How does a small helical protein hold a surface built mostly from short, greasy side chains? The target here is a YbaB/EbfC family nucleoid-associated protein from Asanoa, a bacterial protein of a family known for binding DNA. The site centers on a helix rich in alanine, valine and leucine, flanked by a strand and loops. Small residues give a binder little to grip, so it must cover them closely, yet charged side chains and backbone polar groups lie nearby and need suitable partners.

Target sequence: MHDFIERFLETSEQHYRSDVGPERLRAAAVEFQAGLQELMNRTVTATDASGYVEATVSLGGKLVRTYVSPHALRDLTAVDLAAVCVEAIAAARASAAETFQASVGDFPSRFADLDPADLIRRSKV

Starting binder sequence: MSERERARRILERALRRVRDRDSELYRAIERMIRSIDEGRPLSVGPFTFPPEQPKRVLVLAELIERAVDEGITLEDIYITLIYLEEALRAA

Computed backbone of the complex, before any changes:
């Protein structure tokens, strides 16, 4: 679990016990949002099964770029080229979801009323 | 059958399967079909494809058909097209 997550959990516990005031909790929430946004901006990369197309996506699932091999342009029909593009994007998004889950650990279940889409919205400002 | 005619048929098939006729995707497909029928350059978001590049139009049509059912967005298609053009220039 990342440092910014642990720090937020610690400050939240301290606030619950009345060891810190709401200003400290507000500052910790700001740091948590910044850390979550930085995590969501990290990228992963995957390819189609044959390696013709490489897709790079953020951990939030946004497609950042693709790379298409010149071999794909010579070797593939339009149908097959479209298929390997979609395959690469899907593989990259699956890898991003796995990496995000590994990075946050059990944080979502410990705050069961949190919504991953809501966390992403809160990181936009 | 030419690549432009094949692309048109793919786009028309995709259009019939789009459930939300008020969607950006539906309107984008309609515009693409009209551009093909009128022999005009095809505009896809910020990009314009002249009529002499029919393979790119065919790849676009195939991507859009997959997007209708598979959760690929118009933004995903635009980003893919940017980098497909880069690969063509590098070749």

How far can the verdicts below be trusted? Each one is inferred from the interface of a predicted structure; nothing has been measured.

The starting binder, the first parent, uses two helices and the loop between them. In helix 3, Leu58, Val59, Glu62, Leu63 and Arg66 cover the target's helix from Ala78 to Val86, while Lys55 hydrogen-bonds to the backbone of target Leu73. In helix 4, Asp76 forms a salt bridge with target Arg93, and Ile79, Thr80, Tyr83, Leu84, Ala87 and Leu88 reach the strand, its neighboring loops and the target's helix. Ile72, in the loop, meets Val86 and Ile89.

### L58W + V59F + L63N + T80S

In the binder's helix 3, Leu58 rests on target Ala78, Val59 on Ala78 and Leu81, and Leu63 on Ala82. Thr80, in helix 4, meets Cys85. Does L58W + V59F + L63N + T80S weaken the interaction between the binder and the target?

Yes, the prediction is a large loss, and the parent is kept. The modelled complex is too uncertain for new contacts to be read. Two larger aromatics and a polar asparagine may suit this small, greasy surface poorly, but the four mutations cannot be separated.

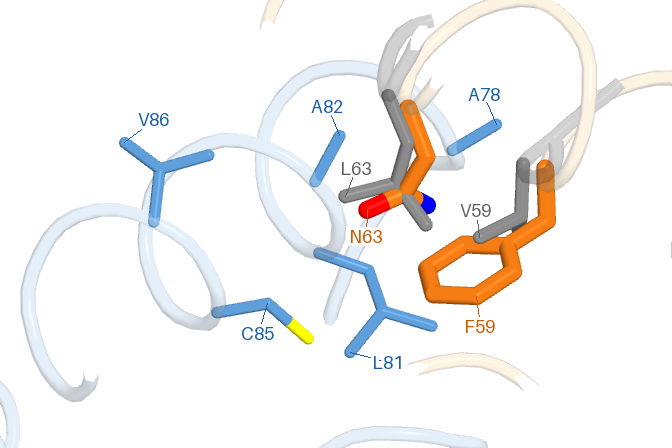
V59F and L63N laid onto the earlier design's pose, near target Ala78, Leu81, Ala82, Cys85 and Val86; old side chains are gray, new ones orange and target residues blue. The close-ups each come from a single predicted structure, whose polar contacts are dashed; the text follows the consensus of the predictions, so the two can differ.

### Y83W + A87V

Both residues sit in the binder's helix 4: Tyr83 lies against target Arg65 and Thr66, and Ala87 against Val68. Could you give me your best estimate of whether Y83W + A87V strengthens, weakens or preserves binding to the target?

Weakens, by this computed estimate, so the parent stays. Trp83 hydrogen-bonds to the backbone of Thr66 and covers Thr66 and Tyr67, but leaves Arg65. Val87 adds Leu73 to its contact with Val68, while the binder's Leu84 loses Val68. The added bulk may disturb the neighboring fit; which mutation matters more is unknown.

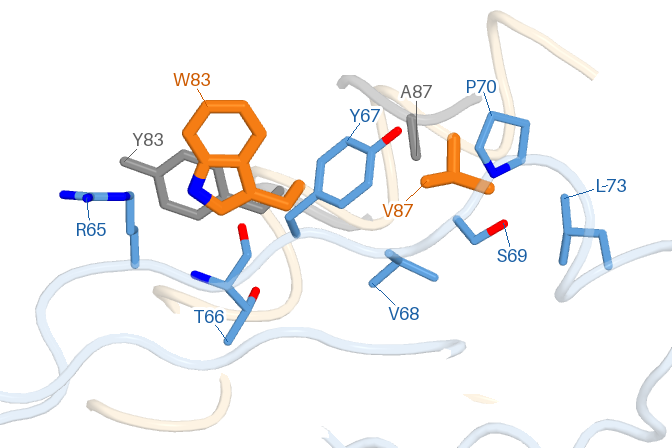
Y83W and A87V beside target Arg65, Thr66, Tyr67, Val68, Ser69, Pro70 and Leu73.

### R66I

Arg66, in the binder's helix 3, lies along target Ala82, Ala83 and Val86. Can I order R66I without worrying about losing binding?

No, binding likely drops, and by a large margin in the prediction. The parent is unchanged. No dependable arrangement emerges, so the new contacts stay unknown. Isoleucine is greasy like its surroundings, but it lacks arginine's polar end, which may be what this position misses.

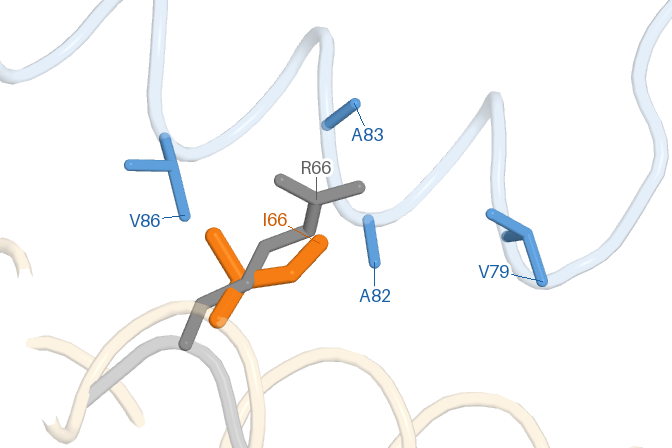
R66I beside target Val79, Ala82, Ala83 and Val86.

### R66L

The same arginine, resting on target Ala82, Ala83 and Val86, can also give way to leucine. What's R66L likely to do to binding?

Likely diminish it, again with a large predicted loss, and the parent carries on. The model gives no trustworthy placement for Leu66. Like isoleucine, leucine offers only hydrocarbon, consistent with a need for some polarity here.

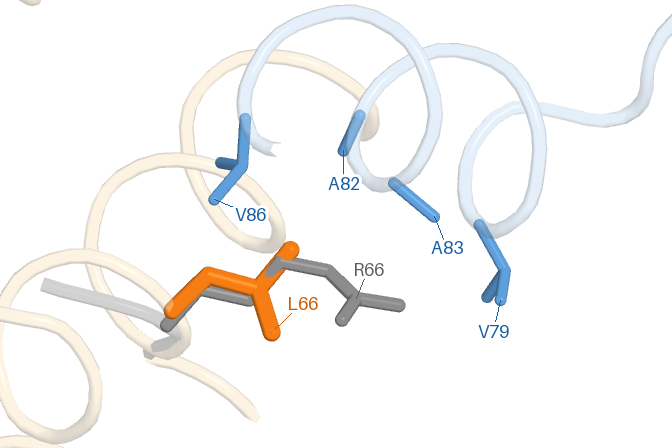
R66L beside target Val79, Ala82, Ala83 and Val86.

### V59R

Val59, in the binder's helix 3, nestles against target Ala78 and Leu81. Assuming the V59R variant were built, would it beat the parent at binding the target?

Probably not; it would fall far short, according to the prediction. The parent remains. The complex is not modelled reliably enough to show where Arg59 goes. A long, charged side chain probably sits badly where a compact, greasy one met alanine and leucine.

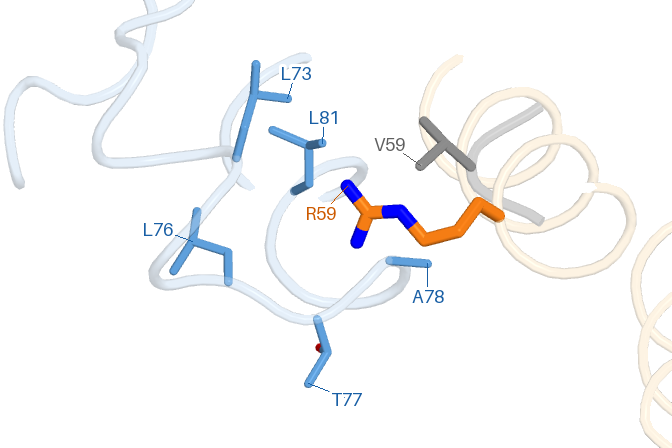
V59R laid onto the earlier design's pose, near target Leu73, Leu76, Thr77, Ala78 and Leu81.

### L63G + R66N + Y83Q + L84A

In helix 3 of the binder, Leu63 meets target Ala82, and Arg66 meets Ala82, Ala83 and Val86. In helix 4, Tyr83 covers Arg65 and Thr66, and Leu84 covers Val68 and Leu73. If we swap in the L63G + R66N + Y83Q + L84A variant, does the binder hold onto the target any differently?

Yes, it loses hold, with a large predicted drop, and the parent stands. The new contacts cannot be resolved. All four replacements are smaller than the originals, so lost covering surface is a plausible reason, though no single mutation can be blamed.

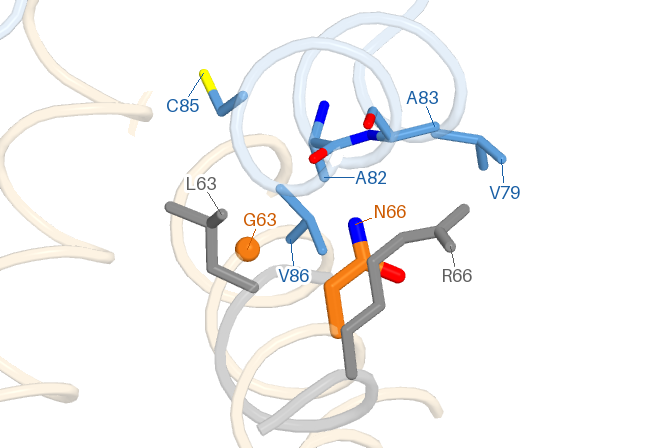
R66N and L63G laid onto the earlier design's pose, near target Val79, Ala82, Ala83, Cys85 and Val86.

### R66K + D76S

Arg66 lies over target Ala82, Ala83 and Val86. Asp76, at the binder's helix 4, touches Leu63 and forms a salt bridge with Arg93, both on the target. Does R66K + D76S weaken the interaction between the binder and the target?

Yes, the modelling predicts that it weakens greatly, so the parent is retained. No firm contacts can be assigned. Serine has no charge with which to keep the salt bridge to Arg93, a likely cost, but the share due to Lys66 remains open.

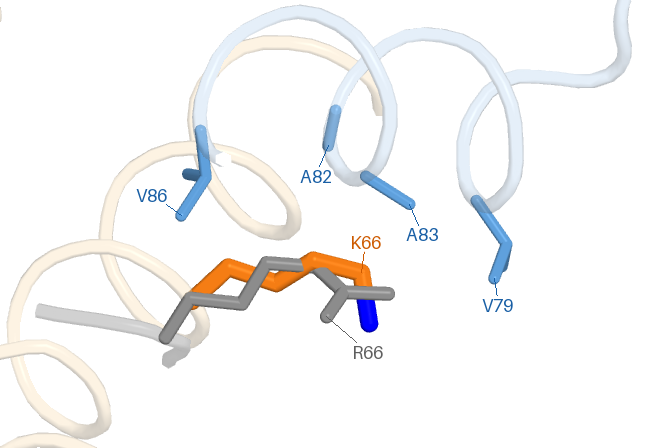
R66K beside target Val79, Ala82, Ala83 and Val86.

### E62D + E75P

Glu62, in the binder's helix 3, rests on target Ala78 and Val79. Glu75, in helix 4, only grazes target Lys62. Could you give me your best estimate of whether E62D + E75P strengthens, weakens or preserves binding to the target?

Weakens, by this computed estimate, and the parent goes on unchanged. Asp62 hydrogen-bonds to the backbone of Val79 and still touches that residue, but no longer reaches Ala78, perhaps because its side chain is shorter. Pro75 makes no lasting contact. The two effects cannot be told apart.

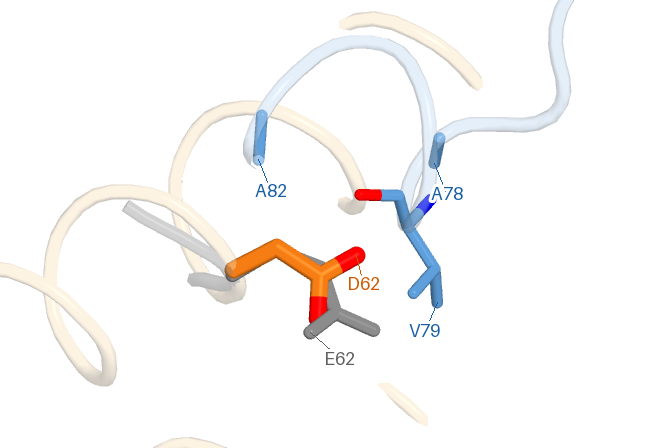
E62D beside target Ala78, Val79 and Ala82.

### L58I + E62I + L63V + L88F

Three of these binder residues are in helix 3: Leu58 meets target Ala78, Glu62 meets Ala78 and Val79, and Leu63 meets Ala82. Leu88, in helix 4, covers Leu73. Can I order L58I + E62I + L63V + L88F without worrying about losing binding?

No, binding likely drops, with a large loss predicted. The parent is kept. The contacts cannot be placed with confidence. Replacing Glu62 removes a charge, which may hurt, but the result does not isolate that change from the three greasy substitutions.

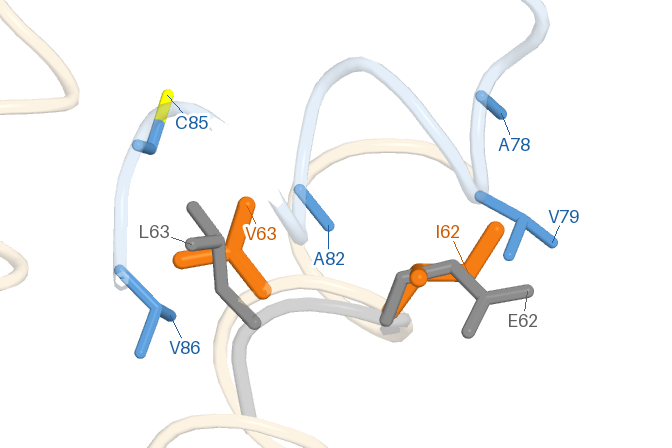
E62I and L63V beside target Ala78, Val79, Ala82, Cys85 and Val86.

### R19P + V59A + R66A + G71E

Arg19, in a binder loop, has no lasting contact with the target. Val59 covers target Ala78 and Leu81, Arg66 covers Ala82, Ala83 and Val86, and Gly71, in another loop, brushes Arg93. What's R19P + V59A + R66A + G71E likely to do to binding?

Likely diminish it, by a large predicted margin, so the parent stays. The new interface is too uncertain to describe. Alanine at 59 and 66 offers less surface, a possible contributor, but the blame cannot be divided among the four.

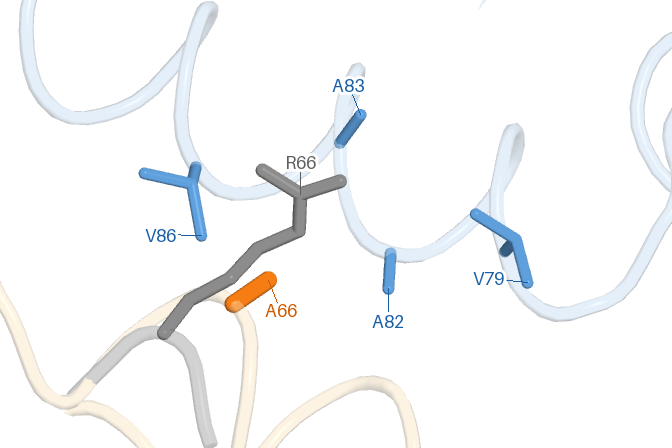
R66A beside target Val79, Ala82, Ala83 and Val86.

### E70R

Glu70, near the end of the binder's helix 3, just skims target Val86. Assuming the E70R variant were built, would it beat the parent at binding the target?

Most likely, yes: the prediction shows a plain improvement, and E70R becomes the new parent. Yet Arg70 makes no lasting contact, and the binder's Arg66 loses its touch on Ala83. These contacts do not explain the gain; all that is certain is that a negative charge has become a positive one.

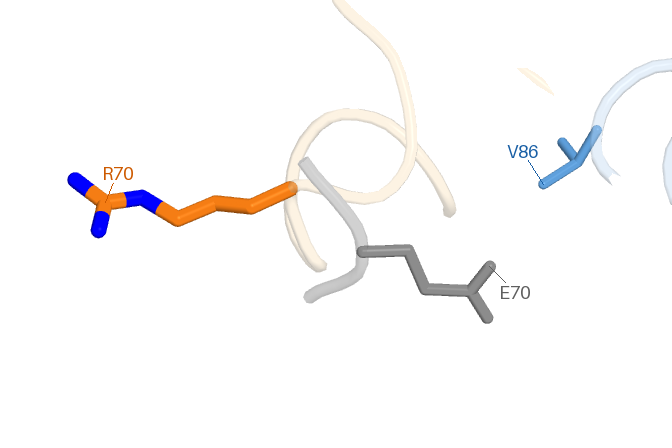
E70R beside target Val86.

### R6I + Y83M

Arg6, in the binder's helix 1, does not steadily touch the target. Tyr83, in helix 4, lies against target Arg65 and Thr66. If we swap in the R6I + Y83M variant, does the binder hold onto the target any differently?

Yes, it loses hold, with a large predicted drop, and the E70R parent is kept. Met83 keeps Thr66 but loses Arg65, and Ile6 still touches nothing steadily. Lys55 loses a hydrogen bond to the backbone of target Leu76. Arg66, Leu84 and the backbone of Gly71 gain contacts with Ala83, Leu81 and Arg93 respectively, but these do not rescue the prediction. Losing tyrosine's aromatic ring may matter, though R6I came along with it.

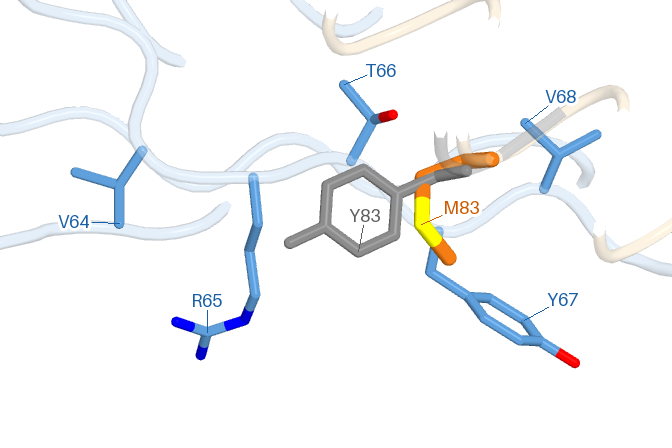
Y83M beside target Val64, Arg65, Thr66, Tyr67 and Val68.

### K55R

In this parent, the side chain of Lys55, in helix 3, hydrogen-bonds to the backbone of target Leu73 and Leu76. Does K55R weaken the interaction between the binder and the target?

Yes, it weakens the predicted interaction, and the parent stays. Arg55 keeps both hydrogen bonds, and the binder's Arg66 even regains Ala83. The contacts therefore give no reason for the loss.

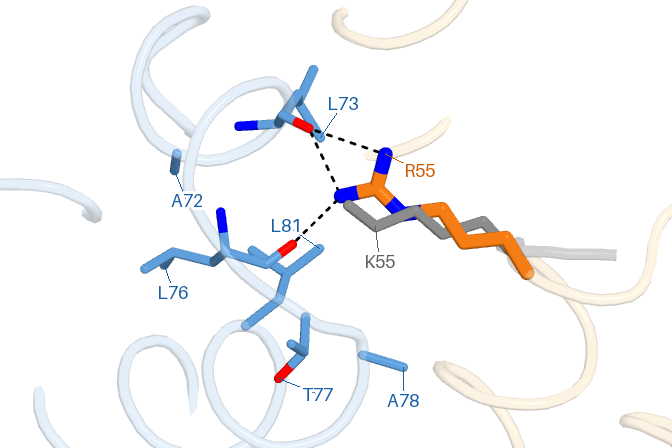
K55R beside target Ala72, Leu73, Leu76, Thr77, Ala78 and Leu81.

### A91F

Ala91, the binder's last residue, lightly brushes target Pro70. Could you give me your best estimate of whether A91F strengthens, weakens or preserves binding to the target?

Weakens, by a large margin in this computed estimate, so the parent is unchanged. Phe91 now covers Leu73, and Ala87 reaches that residue too. Arg66 and Leu84 gain Ala83 and Leu81. But Lys55 loses its hydrogen bonds to the backbone of Leu73 and Leu76, and Val59 loses Leu81. The bulky ring may gain its own contact at the expense of others.

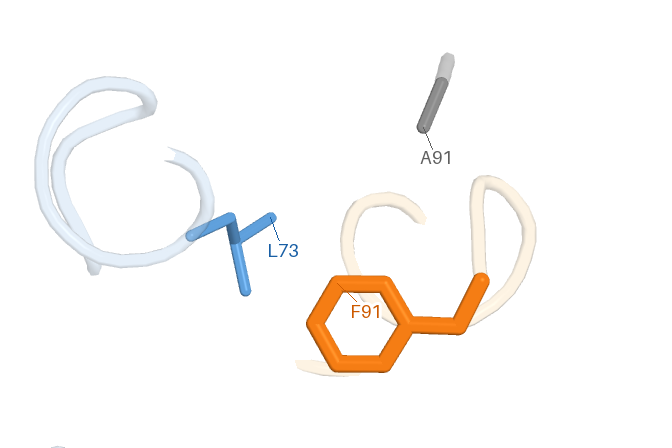
A91F beside target Leu73, with the old binder laid onto the new pose.

### L60V + L88W

Leu60, in the binder's helix 3, has no steady contact with the target, while Leu88, in helix 4, covers target Leu73. Can I order L60V + L88W without worrying about losing binding?

Yes, binding should improve plainly, according to the prediction, and this variant becomes the parent. Trp88 still covers Leu73, Arg66 regains Ala83 and Leu84 gains Leu81. In exchange, Lys55 loses its hydrogen bond to the backbone of Leu73, and Ile72 loses Ile89. Tryptophan's larger aromatic surface may suit Leu73, though L60V has not been tested apart from it.

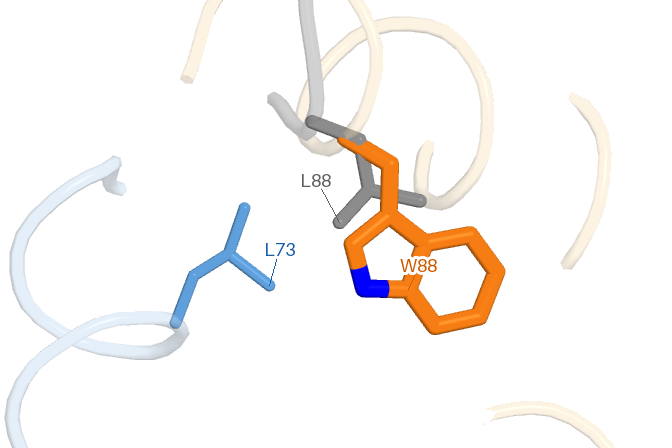
L88W beside target Leu73.

### K55D + R70S

In the new parent, Lys55 merely grazes target Leu73, Leu76 and Ala78, and Arg70 has no steady contact. Both are in the binder's helix 3. What's K55D + R70S likely to do to binding?

Likely nothing: the prediction is about even, and the parent is retained. Neither Asp55 nor Ser70 touches the target steadily, while Glu62 gains Ala78 and Ile72 regains Ile89. Since the original pair contributed little direct contact, a small effect is plausible, although two opposing effects could also cancel.

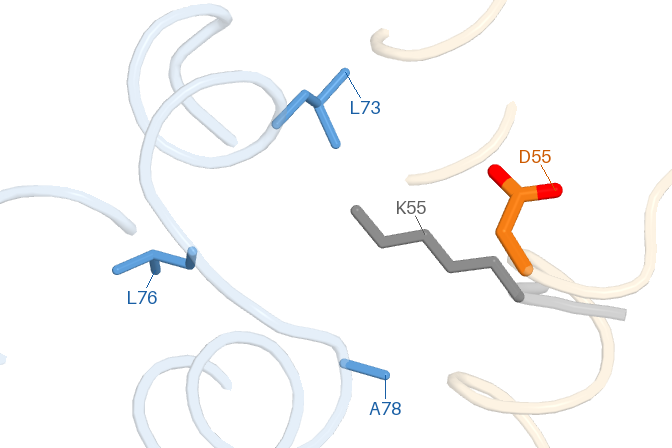
K55D beside target Leu73, Leu76 and Ala78.

### K55R + R66Q + I72M + I82R

Lys55 again only skims target Leu73, Leu76 and Ala78, while Arg66 lies over Ala82, Ala83 and Val86. Ile72, in the loop between the binder's helices 3 and 4, meets Val86; Ile82, in helix 4, has no steady contact. Assuming the K55R + R66Q + I72M + I82R variant were built, would it beat the parent at binding the target?

Most likely, yes, with a plain predicted gain, and it replaces the parent. Arg55 hydrogen-bonds to the backbone of Leu76. Gln66 keeps all three of arginine's contacts and adds hydrogen bonds to the backbone of Val79 and Ala83. Met72 reaches Ile89 as well as Val86, and Glu62 gains Ala78. Arg82 still touches nothing steadily, while Leu63 loses Ala82 and Asp76 loses Leu63. Glutamine's polar end may be useful beside backbone groups, but the gain belongs to the four together.

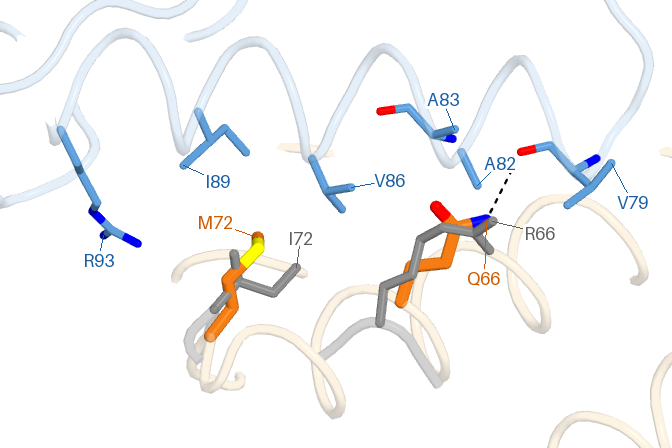
R66Q and I72M beside target Val79, Ala82, Ala83, Val86, Ile89 and Arg93.

### Where the design ends up

Which design is best overall? It is this last variant, predicted to bind far better than the starting binder. It carries K55R, L60V, R66Q, E70R, I72M, I82R and L88W.

Final binder sequence: MSERERARRILERALRRVRDRDSELYRAIERMIRSIDEGRPLSVGPFTFPPEQPRRVLVVAELIEQAVDRGMTLEDIYITLRYLEEAWRAA

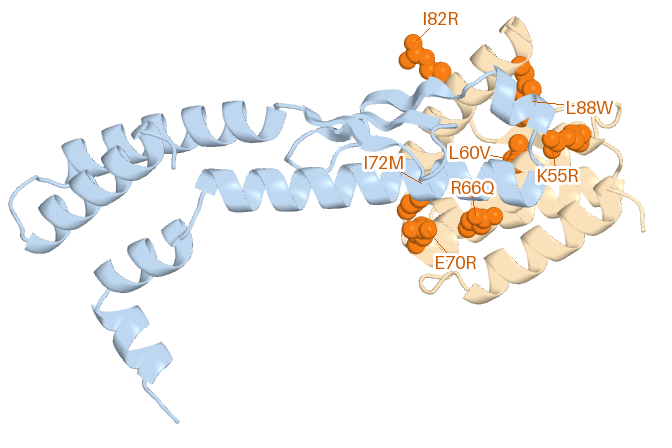
The whole final complex, with the target pale blue, the binder pale orange, and the side chains that differ from the start shown as orange spheres.

### What this target wants from a binder

Where is the interface carried? Mostly by the binder's helices 3 and 4. The predictions favor compact, greasy residues at 58 and 59, facing target Ala78 and Leu81; arginine at 59 is a large loss on its own. Leu84 and Ala87 cover the target's Val68 and nearby leucines, and Trp88 covers Leu73. Extra bulk is not always welcome, since phenylalanine at 91 is predicted to cost a great deal.

Where does polarity belong? Position 66 appears to want a side chain that both covers the small helix residues and ends in a polar group. Isoleucine and leucine fail alone in the predictions, while glutamine appears in a better combination. Lysine, asparagine and alanine were tried there only alongside other changes, so their own effects are unsettled. Glu62 and Tyr83 are also worth keeping, as every variant that replaces either is predicted to be worse, though never by a single mutation. Asp76 offers a negative charge to target Arg93, and its one replacement, made together with R66K, fares badly.

What remains uncertain? Arginine beats glutamate at 70 without a contact to explain it, and serine there, paired with K55D, comes out even. Arginine at 55 is worse alone in one parent yet part of a gain in a later one, so its value seems to depend on its surroundings. Overall, the predictions favor a close greasy cover with a few well-placed polar groups, and advise against putting charge into the greasy center or stripping polarity from position 66.